# Substitutions in a minibinder against a YqcC-like protein

A lone tryptophan stands out in the site studied here, on a YqcC-like domain-containing protein from Idiomarinaceae. It lies in a helical stretch rich in hydrophobic side chains, and the site also includes serines, prolines and a cluster of glutamines. The binder was a 90-residue helical miniprotein. All structures and effects described here are model predictions, untested by experiment.

Target sequence: MLLEELETHLKAQKLWDDSMPEPSRLMSTQPFASDTLEFHQWVQFIMIPSLRQCVEQQNPLPNKIAVSPMAVEMWKGRLKEHRQVILVLKAIDELLDGHHGRH

Starting binder sequence: MSRRQIEGMVEMFLKVVEIYRRGEPLNFFRQNVTIRAFQELSNEDARRIFGQLSREEREALAEVARKLRDKNNSEKVKARLQEIIRILEE

Folding the sequences together gives this model.
Amino acid sequence: MLLEELETHLKAQKLWDDSMPEPSRLMSTQPFASDTLEFHQWVQFIMIPSLRQCVEQQNPLPNKIAVSPMAVEMWKGRLKEHRQVILVLKAIDELLDGHHGRH
Amino acid sequence: MSRRQIEGMVEMFLKVVEIYRRGEPLNFFRQNVTIRAFQELSNEDARRIFGQLSREEREALAEVARKLRDKNNSEKVKARLQEIIRILEE
Repeated sequence: MLLEELETHLKAQKLWDDSMPEPSRLMSTQPFASDTLEFHQWVQFIMIPSLRQCVEQQNPLPNKIAVSPMAVEMWKGRLKEHRQVILVLKAIDELLDGHHGRH
Repeated sequence: MSRRQIEGMVEMFLKVVEIYRRGEPLNFFRQNVTIRAFQELSNEDARRIFGQLSREEREALAEVARKLRDKNNSEKVKARLQEIIRILEE
């Protein structure tokens, strides 16, 4: 499962916090909560739980997230260090796009 | 929940109201964060949090909760959101 793989790589790369951010930081008016969270916190505390919840509740998955381009921008200068996370994020983006383009 | 945790949740729900009042739809992630927040509250904590909102803020949040309830495919989540709405309208 891509989400389990993502969690594993985030932990291996020390991009997994032990404690939850303050609740108000989870609701931002900015994309990817860029004003209140580090990018890996957004992935850990917003994206992963939201996608798991969506599957569990049998709700439609989103068409596009475009999370991998944001990861490349946020981690420029350290792309080799975070390569495995970026690759899994690309796979997630492609899976969601493939769902939309299913003909 | 501690007093600080209650304050943090109040601040979060005020941001939900702000986004709603601007006419911006809650995107997928904001919807899910909001649903999780409603689900995790005990009725006691919900009353403490919602009691710190104005009547107008509670009304806006109830509208959000109704929209989230109507869209969700899980009957368990729908029932919880209906319970949250009742608390907001007390």

Binder helix 1 lay along target P23 to T29, helix 2 crossed the stretch from target W42 to Q57, and a later loop and helix 5 met the target around Q57 to N59. Each step made substitutions in the best design so far and was compared with that design.

## Step 1: V16A, F29T and N72Q

Binder V16, in helix 1, touched target M27. Binder F29, in helix 2, nestled among target W42, I46, M47, S50 and I65, while the binder's loop residue N72 hydrogen-bonded to target Q57. The triple variant lost a great deal of predicted affinity.

A16 still touched target M27, but T29 reached only target I46, and Q72 bonded to target N59 instead. Threonine probably left much of a hydrophobic pocket empty, though its share of the loss was not isolated.

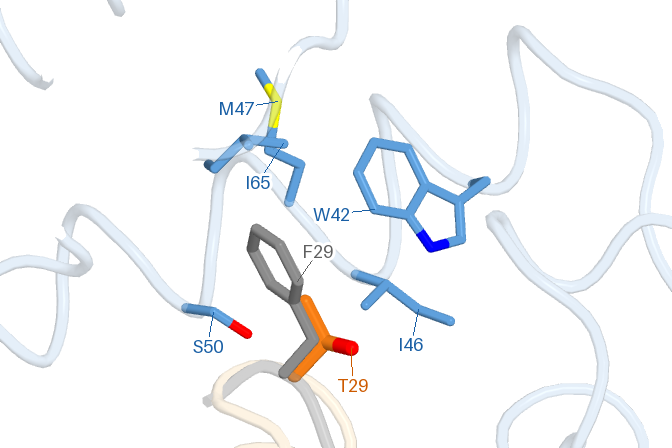
Binder F29T, with the old side chain in gray, the new one in orange, and target W42, I46, M47, S50 and I65 in blue. Each close-up shows one of several predicted models, with close polar atoms joined by dashes; only those that persist from model to model count as bonds in the text.

## Step 2: N72D

Binder N72, the loop partner of target Q57, became aspartate. The predicted effect was weaker engagement of the target.

D72 bonded to target N59 instead, and binder N73 lost its bond to the backbone of target Q58. Aspartate resembles asparagine in shape, but its charged side chain cannot donate a hydrogen bond, which may have unsettled the loop.

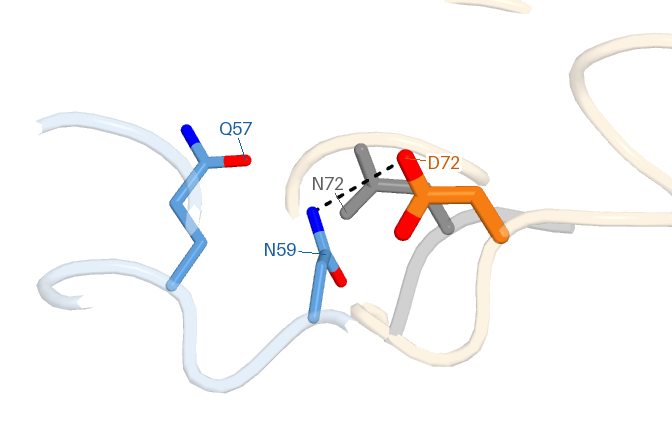
Binder N72D beside target Q57 and N59.

## Step 3: M12E, F29L and N32Q

Binder M12, in helix 1, rested on target P23 and S24, and binder F29 filled the pocket by target W42. Binder N32, in helix 2, touched target S50 and hydrogen-bonded to target Q53. With these substitutions, the model gave far looser binding.

The binder could not be placed reliably, so its new contacts were unknown. Losing the aromatic ring and putting a charge near a proline were both plausible causes.

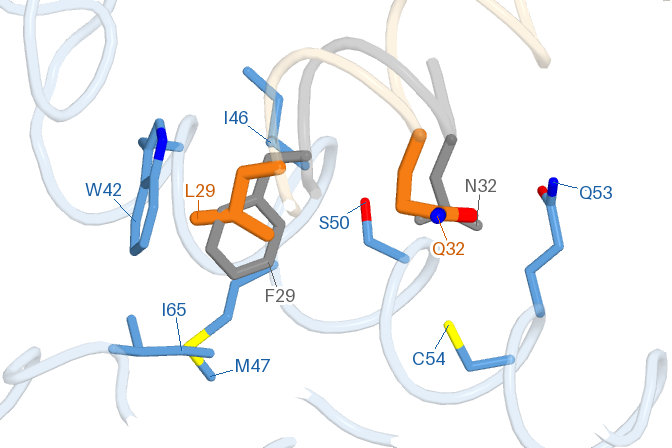
Binder F29L and N32Q with target residues including W42, I46, S50 and Q53.

## Step 4: R4K, M12A and F28W

Binder R4, in helix 1, grazed target E22, and binder M12 lay on target P23 and S24. Binder F28, in helix 2, sat against target S50, L51, C54 and P62. Predicted affinity after these substitutions was reduced.

K4 made no lasting contact, while A12 and W28 kept their predecessors' partners. Elsewhere, binder K15 lost its bond to the target S24 backbone and binder I19 left target M27. Helix 1 may have shifted, but no single substitution could be blamed.

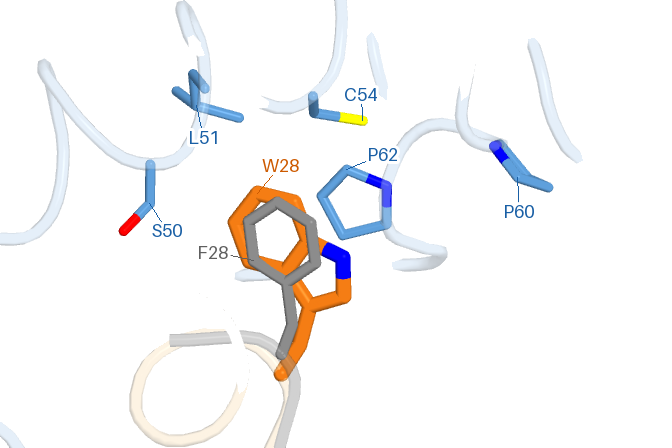
Binder F28W with target S50, L51, C54, P60 and P62.

## Step 5: N32E

Binder N32 touched target S50 and bonded to target Q53 through backbone and side chain. The N32E variant roughly kept its predicted affinity, and the starting design stayed in place.

E32 reproduced those contacts. The position apparently tolerated extra length and a negative charge, perhaps because glutamate could still accept a hydrogen bond from target Q53.

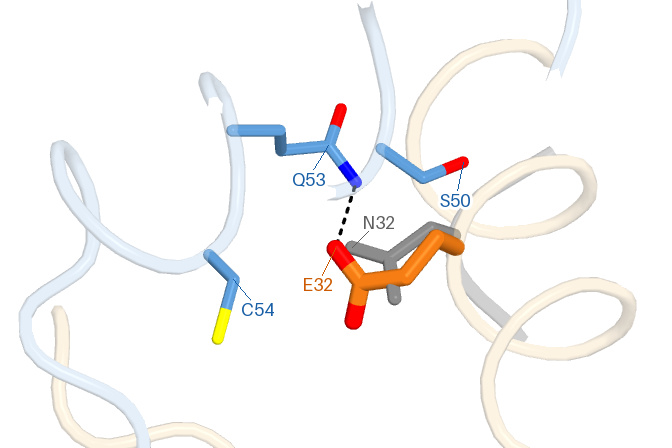
Binder N32E with target S50, Q53 and C54.

## Step 6: V17A, N32Q and E40R

Binder V17, in helix 1, and E40, in helix 2, had no lasting target contacts, whereas binder N32 engaged target S50 and Q53. Modelled engagement improved, and this variant became the best design so far, with all three substitutions carried forward.

Q32 kept the same partners, A17 stayed off the interface, and R40 only brushed target M20. Some contacts even disappeared, including the bond from binder R30 to the target T29 backbone, so contacts did not explain the gain. Alanine and glutamine favor helices more than valine and asparagine do, which may have helped.

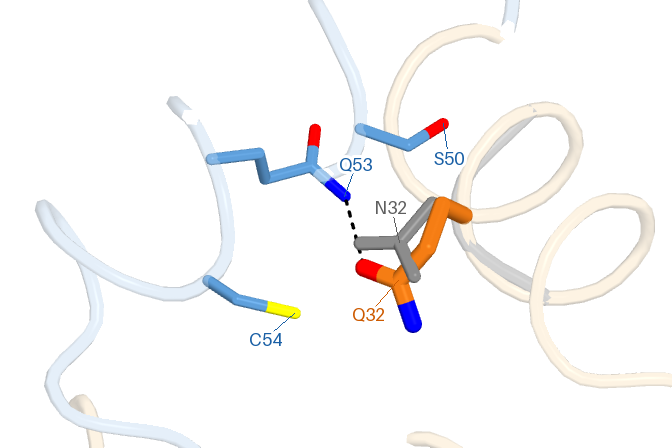
Binder N32Q with target S50, Q53 and C54.

## Step 7: R30Q

Binder R30, in helix 2, lay against target M27 and bonded to the backbone of target S28. Introducing R30Q gave tighter predicted binding, and the substitution joined the best design so far.

Q30 made the same contacts, leaving the reason uncertain. Glutamine may have done the same job with less flexibility to lose on binding and no charge to accommodate.

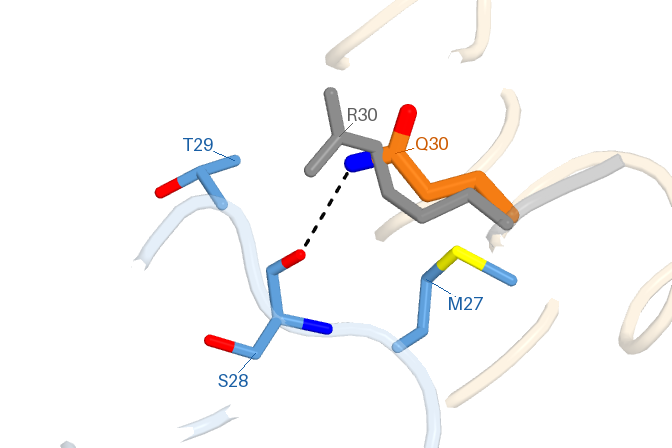
Binder R30Q beside target M27, S28 and T29.

## Step 8: F28L, R36K and Q39R

Along binder helix 2, F28 now touched target C54 and P62, R36 lay across target P49 and Q53 while bonding to target S50, and Q39 bonded to target Q57. This variant lost predicted affinity.

L28 retained only target P62, and K36 lost the hydrogen bond and merely skimmed its other partners. R39 traded its bond for a salt bridge with target E56. That new charge pair apparently could not offset the lost packing and hydrogen bonds.

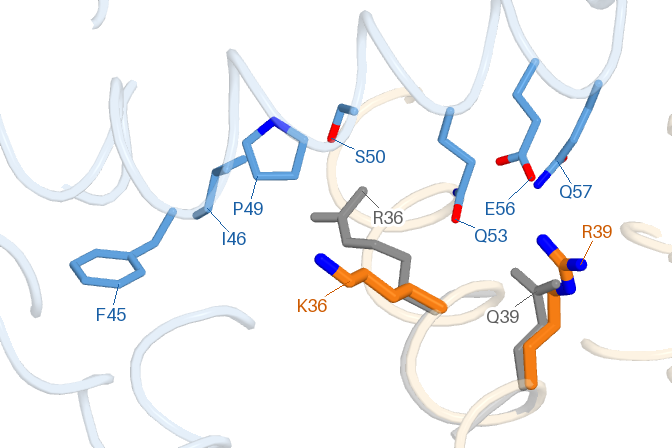
Binder R36K and Q39R with target residues including P49, S50, Q53, E56 and Q57.

## Step 9: K15Y, F29I and R36I

Binder K15, in helix 1, touched target S24 and M27 and bonded to the backbone of that serine. Binder F29 occupied the pocket, and binder R36 engaged target P49, S50 and Q53. Together, the substitutions sharply reduced predicted engagement.

No dependable bound arrangement emerged. Isoleucine offers neither phenylalanine's flat ring nor arginine's hydrogen-bond donors, so several attachment points may have weakened at once.

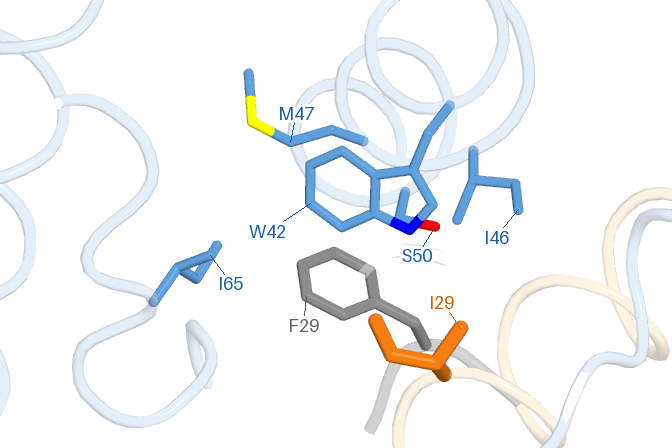
Binder F29I with target W42, I46, M47, S50 and I65.

## Step 10: N72S

Binder N72 still hydrogen-bonded to target Q57. With serine in its place, computed binding was looser.

S72 lost that bond and made only glancing contact with target N59. Serine was probably too short, and its neutrality suggested that the earlier loss with aspartate involved more than charge.

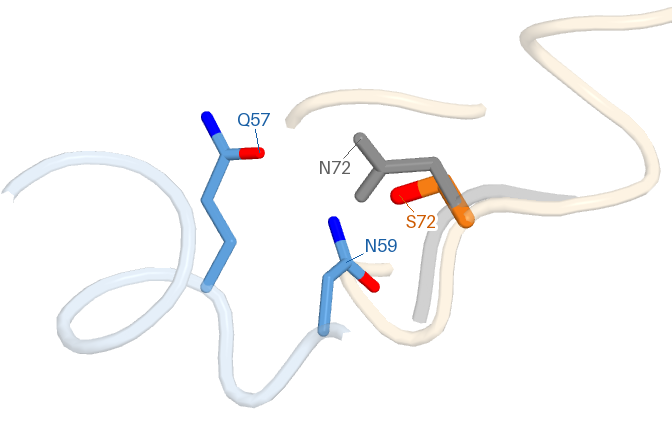
Binder N72S beside target Q57 and N59.

## Step 11: G8S, V33A and N72T

Binder G8, in helix 1, scarcely reached target P23 and S24. Binder V33, in helix 2, pressed against target M27 and I46, and binder N72 bonded to target Q57. Expected affinity after the substitutions was lower.

S8 gained packing against target P23 and hydrogen bonds to target S24. However, A33 only grazed target L26 and M27, and T72 switched to target N59. The thinner hydrophobic packing and altered loop probably outweighed anything serine added.

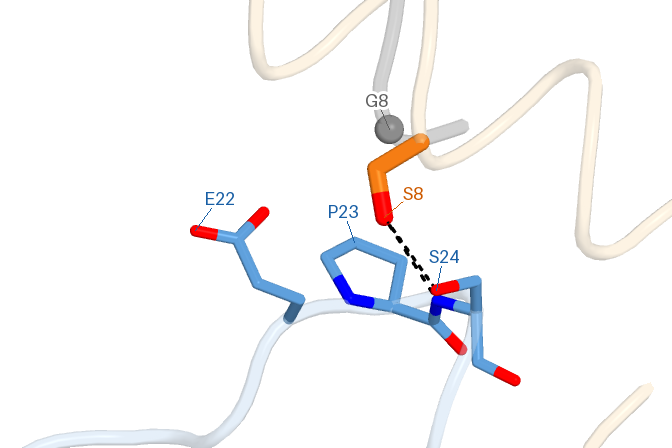
Binder G8S beside target E22, P23 and S24.

## Step 12: M12W, F28Y and N73Y

Binder M12 touched target P23 and S24, and binder F28 touched target C54 and P62. In the binder's loop, N73 bonded to the target Q58 backbone and, through its own backbone, to target N59. The variant suffered a large loss of predicted affinity.

The model found no convincing placement for it. Every replacement was bulkier than the original, so crowding was a possible cause.

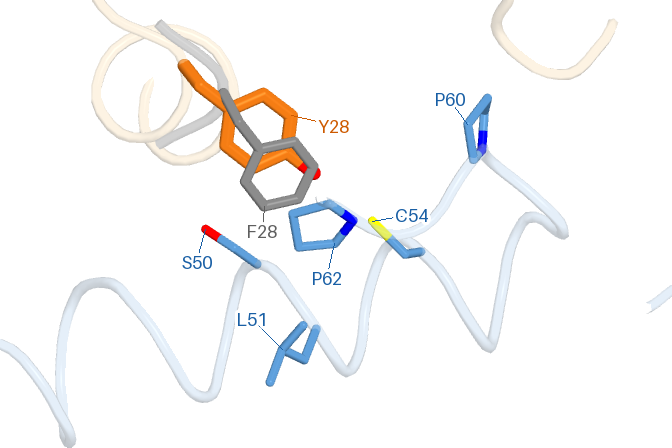
Binder F28Y with target S50, L51, C54, P60 and P62.

## Step 13: G8D

Binder G8 had only marginal contact with target P23 and S24. With aspartate there, predicted engagement was comparable to that of the best design so far, and the substitution was not kept.

D8 touched target E22 and S24 and hydrogen-bonded to the serine, but brought its negative charge close to the glutamate's. Repulsion may have cancelled the benefit, or bonds at this edge may have been worth little.

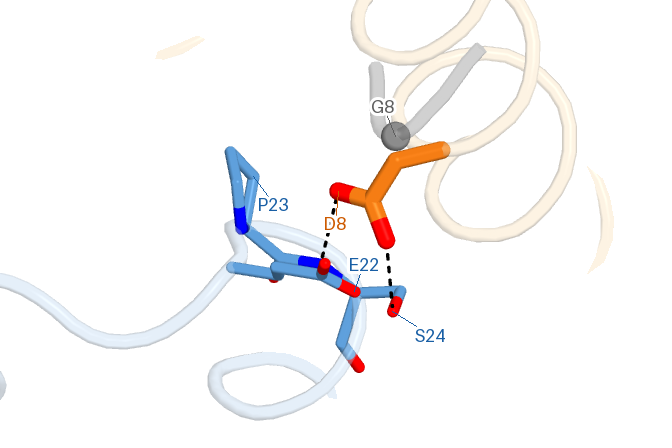
Binder G8D beside target E22, P23 and S24.

## Step 14: F29L, N73D and S74E

Binder F29 sat in the pocket, binder N73 bonded to target Q58 and N59, and its loop neighbor S74 touched target Q57. Introducing these substitutions made modelled binding far looser.

The complex was too uncertain for contacts to be read. Leucine may have underfilled the pocket, and adjacent negative charges may have disturbed the loop.

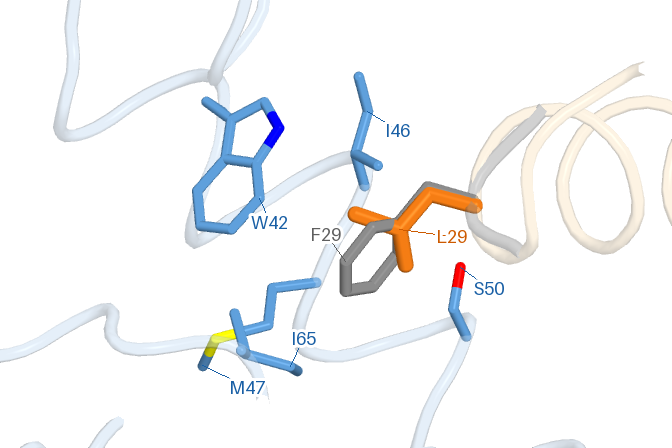
Binder F29L with target W42, I46, M47, S50 and I65.

## Step 15: M12D, I19L and F28L

In binder helix 1, M12 covered target P23 and S24, and I19 met target M27 and T29. Binder F28 lay against target C54 and P62. Predicted affinity afterwards was greatly reduced.

No reliable binding geometry was found. Aspartate would be a poor stand-in for methionine against a proline ring, although either leucine could also have contributed.

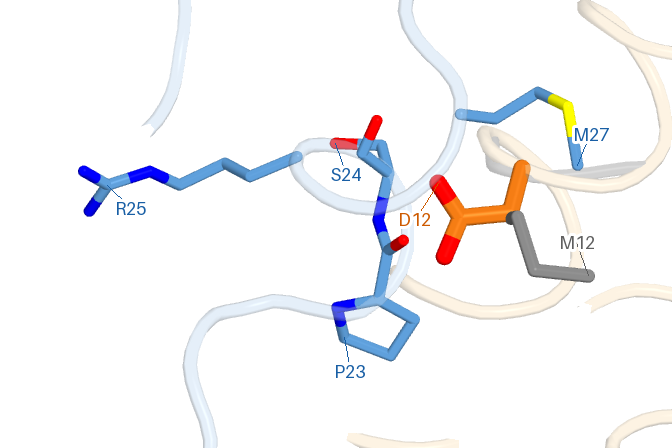
Binder M12D, with the variant laid onto the earlier design's pose, beside target P23, S24, R25 and M27.

## Step 16: V77T

Binder V77, in helix 5, leaned on target Q57. The V77T variant held about the same predicted affinity and was not carried forward.

T77 kept that packing and added a hydrogen bond to the same glutamine. A surface hydrogen bond often just replaces one to water, which could explain the lack of gain.

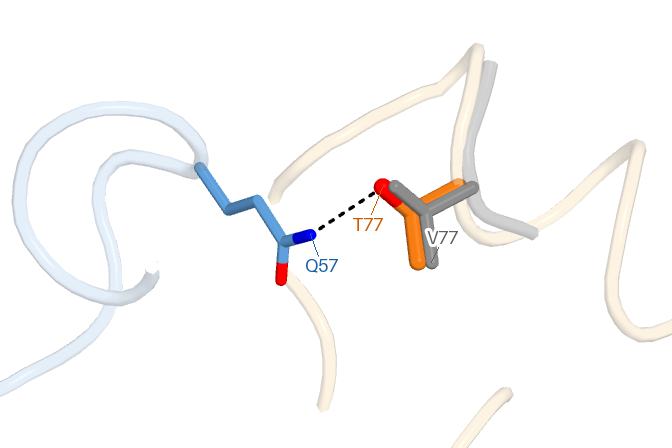
Binder V77T beside target Q57.

## Step 17: F29I, R36L and K71R

Binder F29 filled the pocket, binder R36 engaged target P49, S50 and Q53, and binder K71, in helix 4, brushed target N59. The computed effect was a steep drop in engagement.

I29 touched target W42 and I46 but no longer reached target M47, S50 or I65. L36 kept its packing but lost the bond to target S50, and R71 remained marginal. As with threonine in step 1, an incompletely filled pocket was a likely contributor.

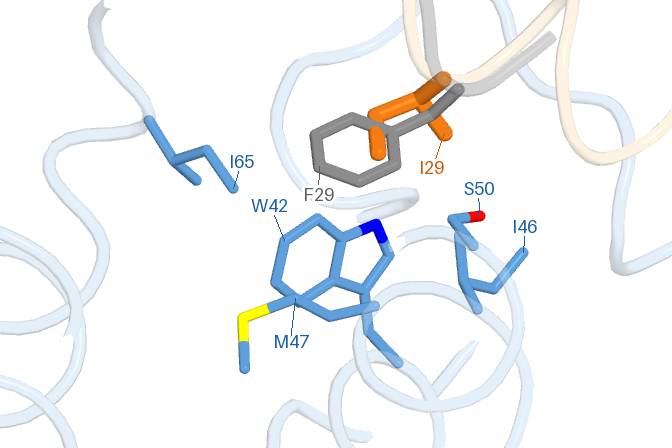
Binder F29I among target W42, I46, M47, S50 and I65.

## Step 18: V77Y

Binder V77, resting on target Q57, became tyrosine. Predicted binding held roughly steady, and the best design so far retained valine.

Y77 touched target E56 and Q57 and hydrogen-bonded to the glutamate. Since threonine had also made little difference, the position appeared to have spare room but little to gain from extra contacts.

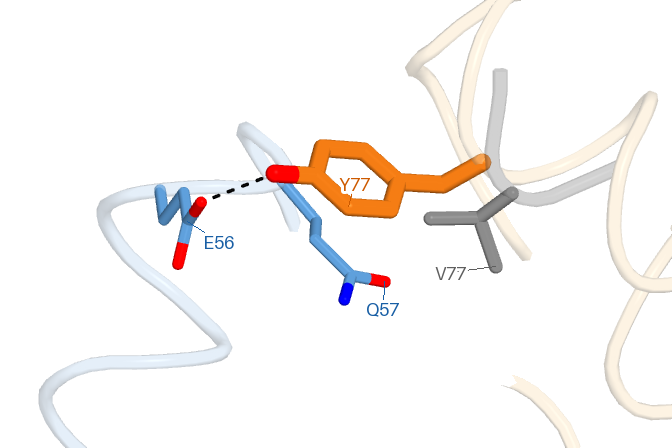
Binder V77Y beside target E56 and Q57.

## Step 19: N73D

Binder N73 bonded to the target Q58 backbone through its side chain and to target N59 through its backbone. Predicted affinity after N73D was reduced.

D73 kept only the bond to target N59, and binder Q39 lost its bond to target Q57. Asparagine had probably donated a hydrogen bond to a backbone carbonyl, which aspartate's side chain could not do.

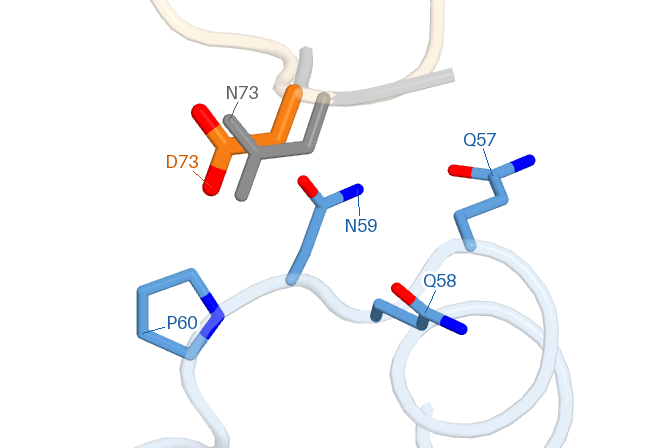
Binder N73D with target Q57, Q58, N59 and P60.

## The final design: V17A, R30Q, N32Q and E40R

The best design overall came from step 7 and was predicted to bind far better than the start, with a confidently modelled interface.

Final binder sequence: MSRRQIEGMVEMFLKVAEIYRRGEPLNFFQQQVTIRAFQRLSNEDARRIFGQLSREEREALAEVARKLRDKNNSEKVKARLQEIIRILEE

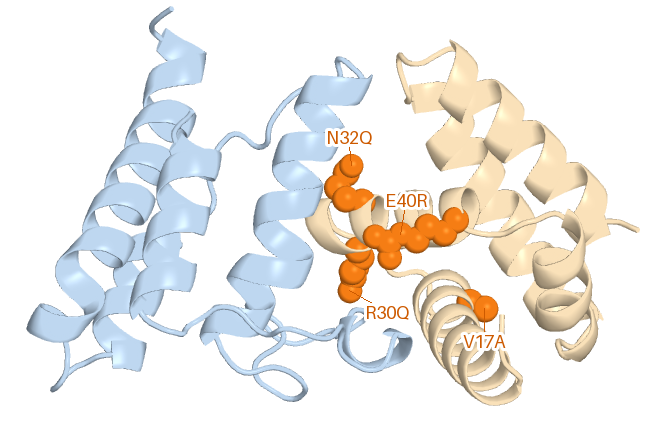
The whole final complex, with the target in pale blue, the binder in pale orange, and side chains that differ from the start as orange spheres.

## What this target wants from a binder

The predictions favored a hydrophobic center on binder helix 2, with F29 among target W42, I46, M47 and I65, F28 against target C54 and P62, and V33 against target M27 and I46. On helix 1, they favored keeping binder M12 against target P23. Every variant with a smaller residue at binder position 29 fared far worse. Variants altered at 12, 28 or 33 also lost ground, although none of these four positions was changed alone.

Around that center, the predictions favored neutral amides. The clearest evidence came from single substitutions: binder N72 outperformed aspartate and serine opposite target Q57, binder N73 outperformed aspartate at the target Q58 backbone, and binder Q30 outperformed arginine beside target M27 and S28. Binder position 32 bonded to target Q53 as asparagine, glutamate or glutamine, with glutamine part of a favorable group. Keeping binder R36 bonded to target S50 also looked preferable, though only on evidence from combined substitutions.

Extra hydrogen bonds from binder positions 8 and 77 brought no clear predicted gain. The predictions argued against shrinking the hydrophobic center or replacing the loop asparagines, even when new contacts formed elsewhere.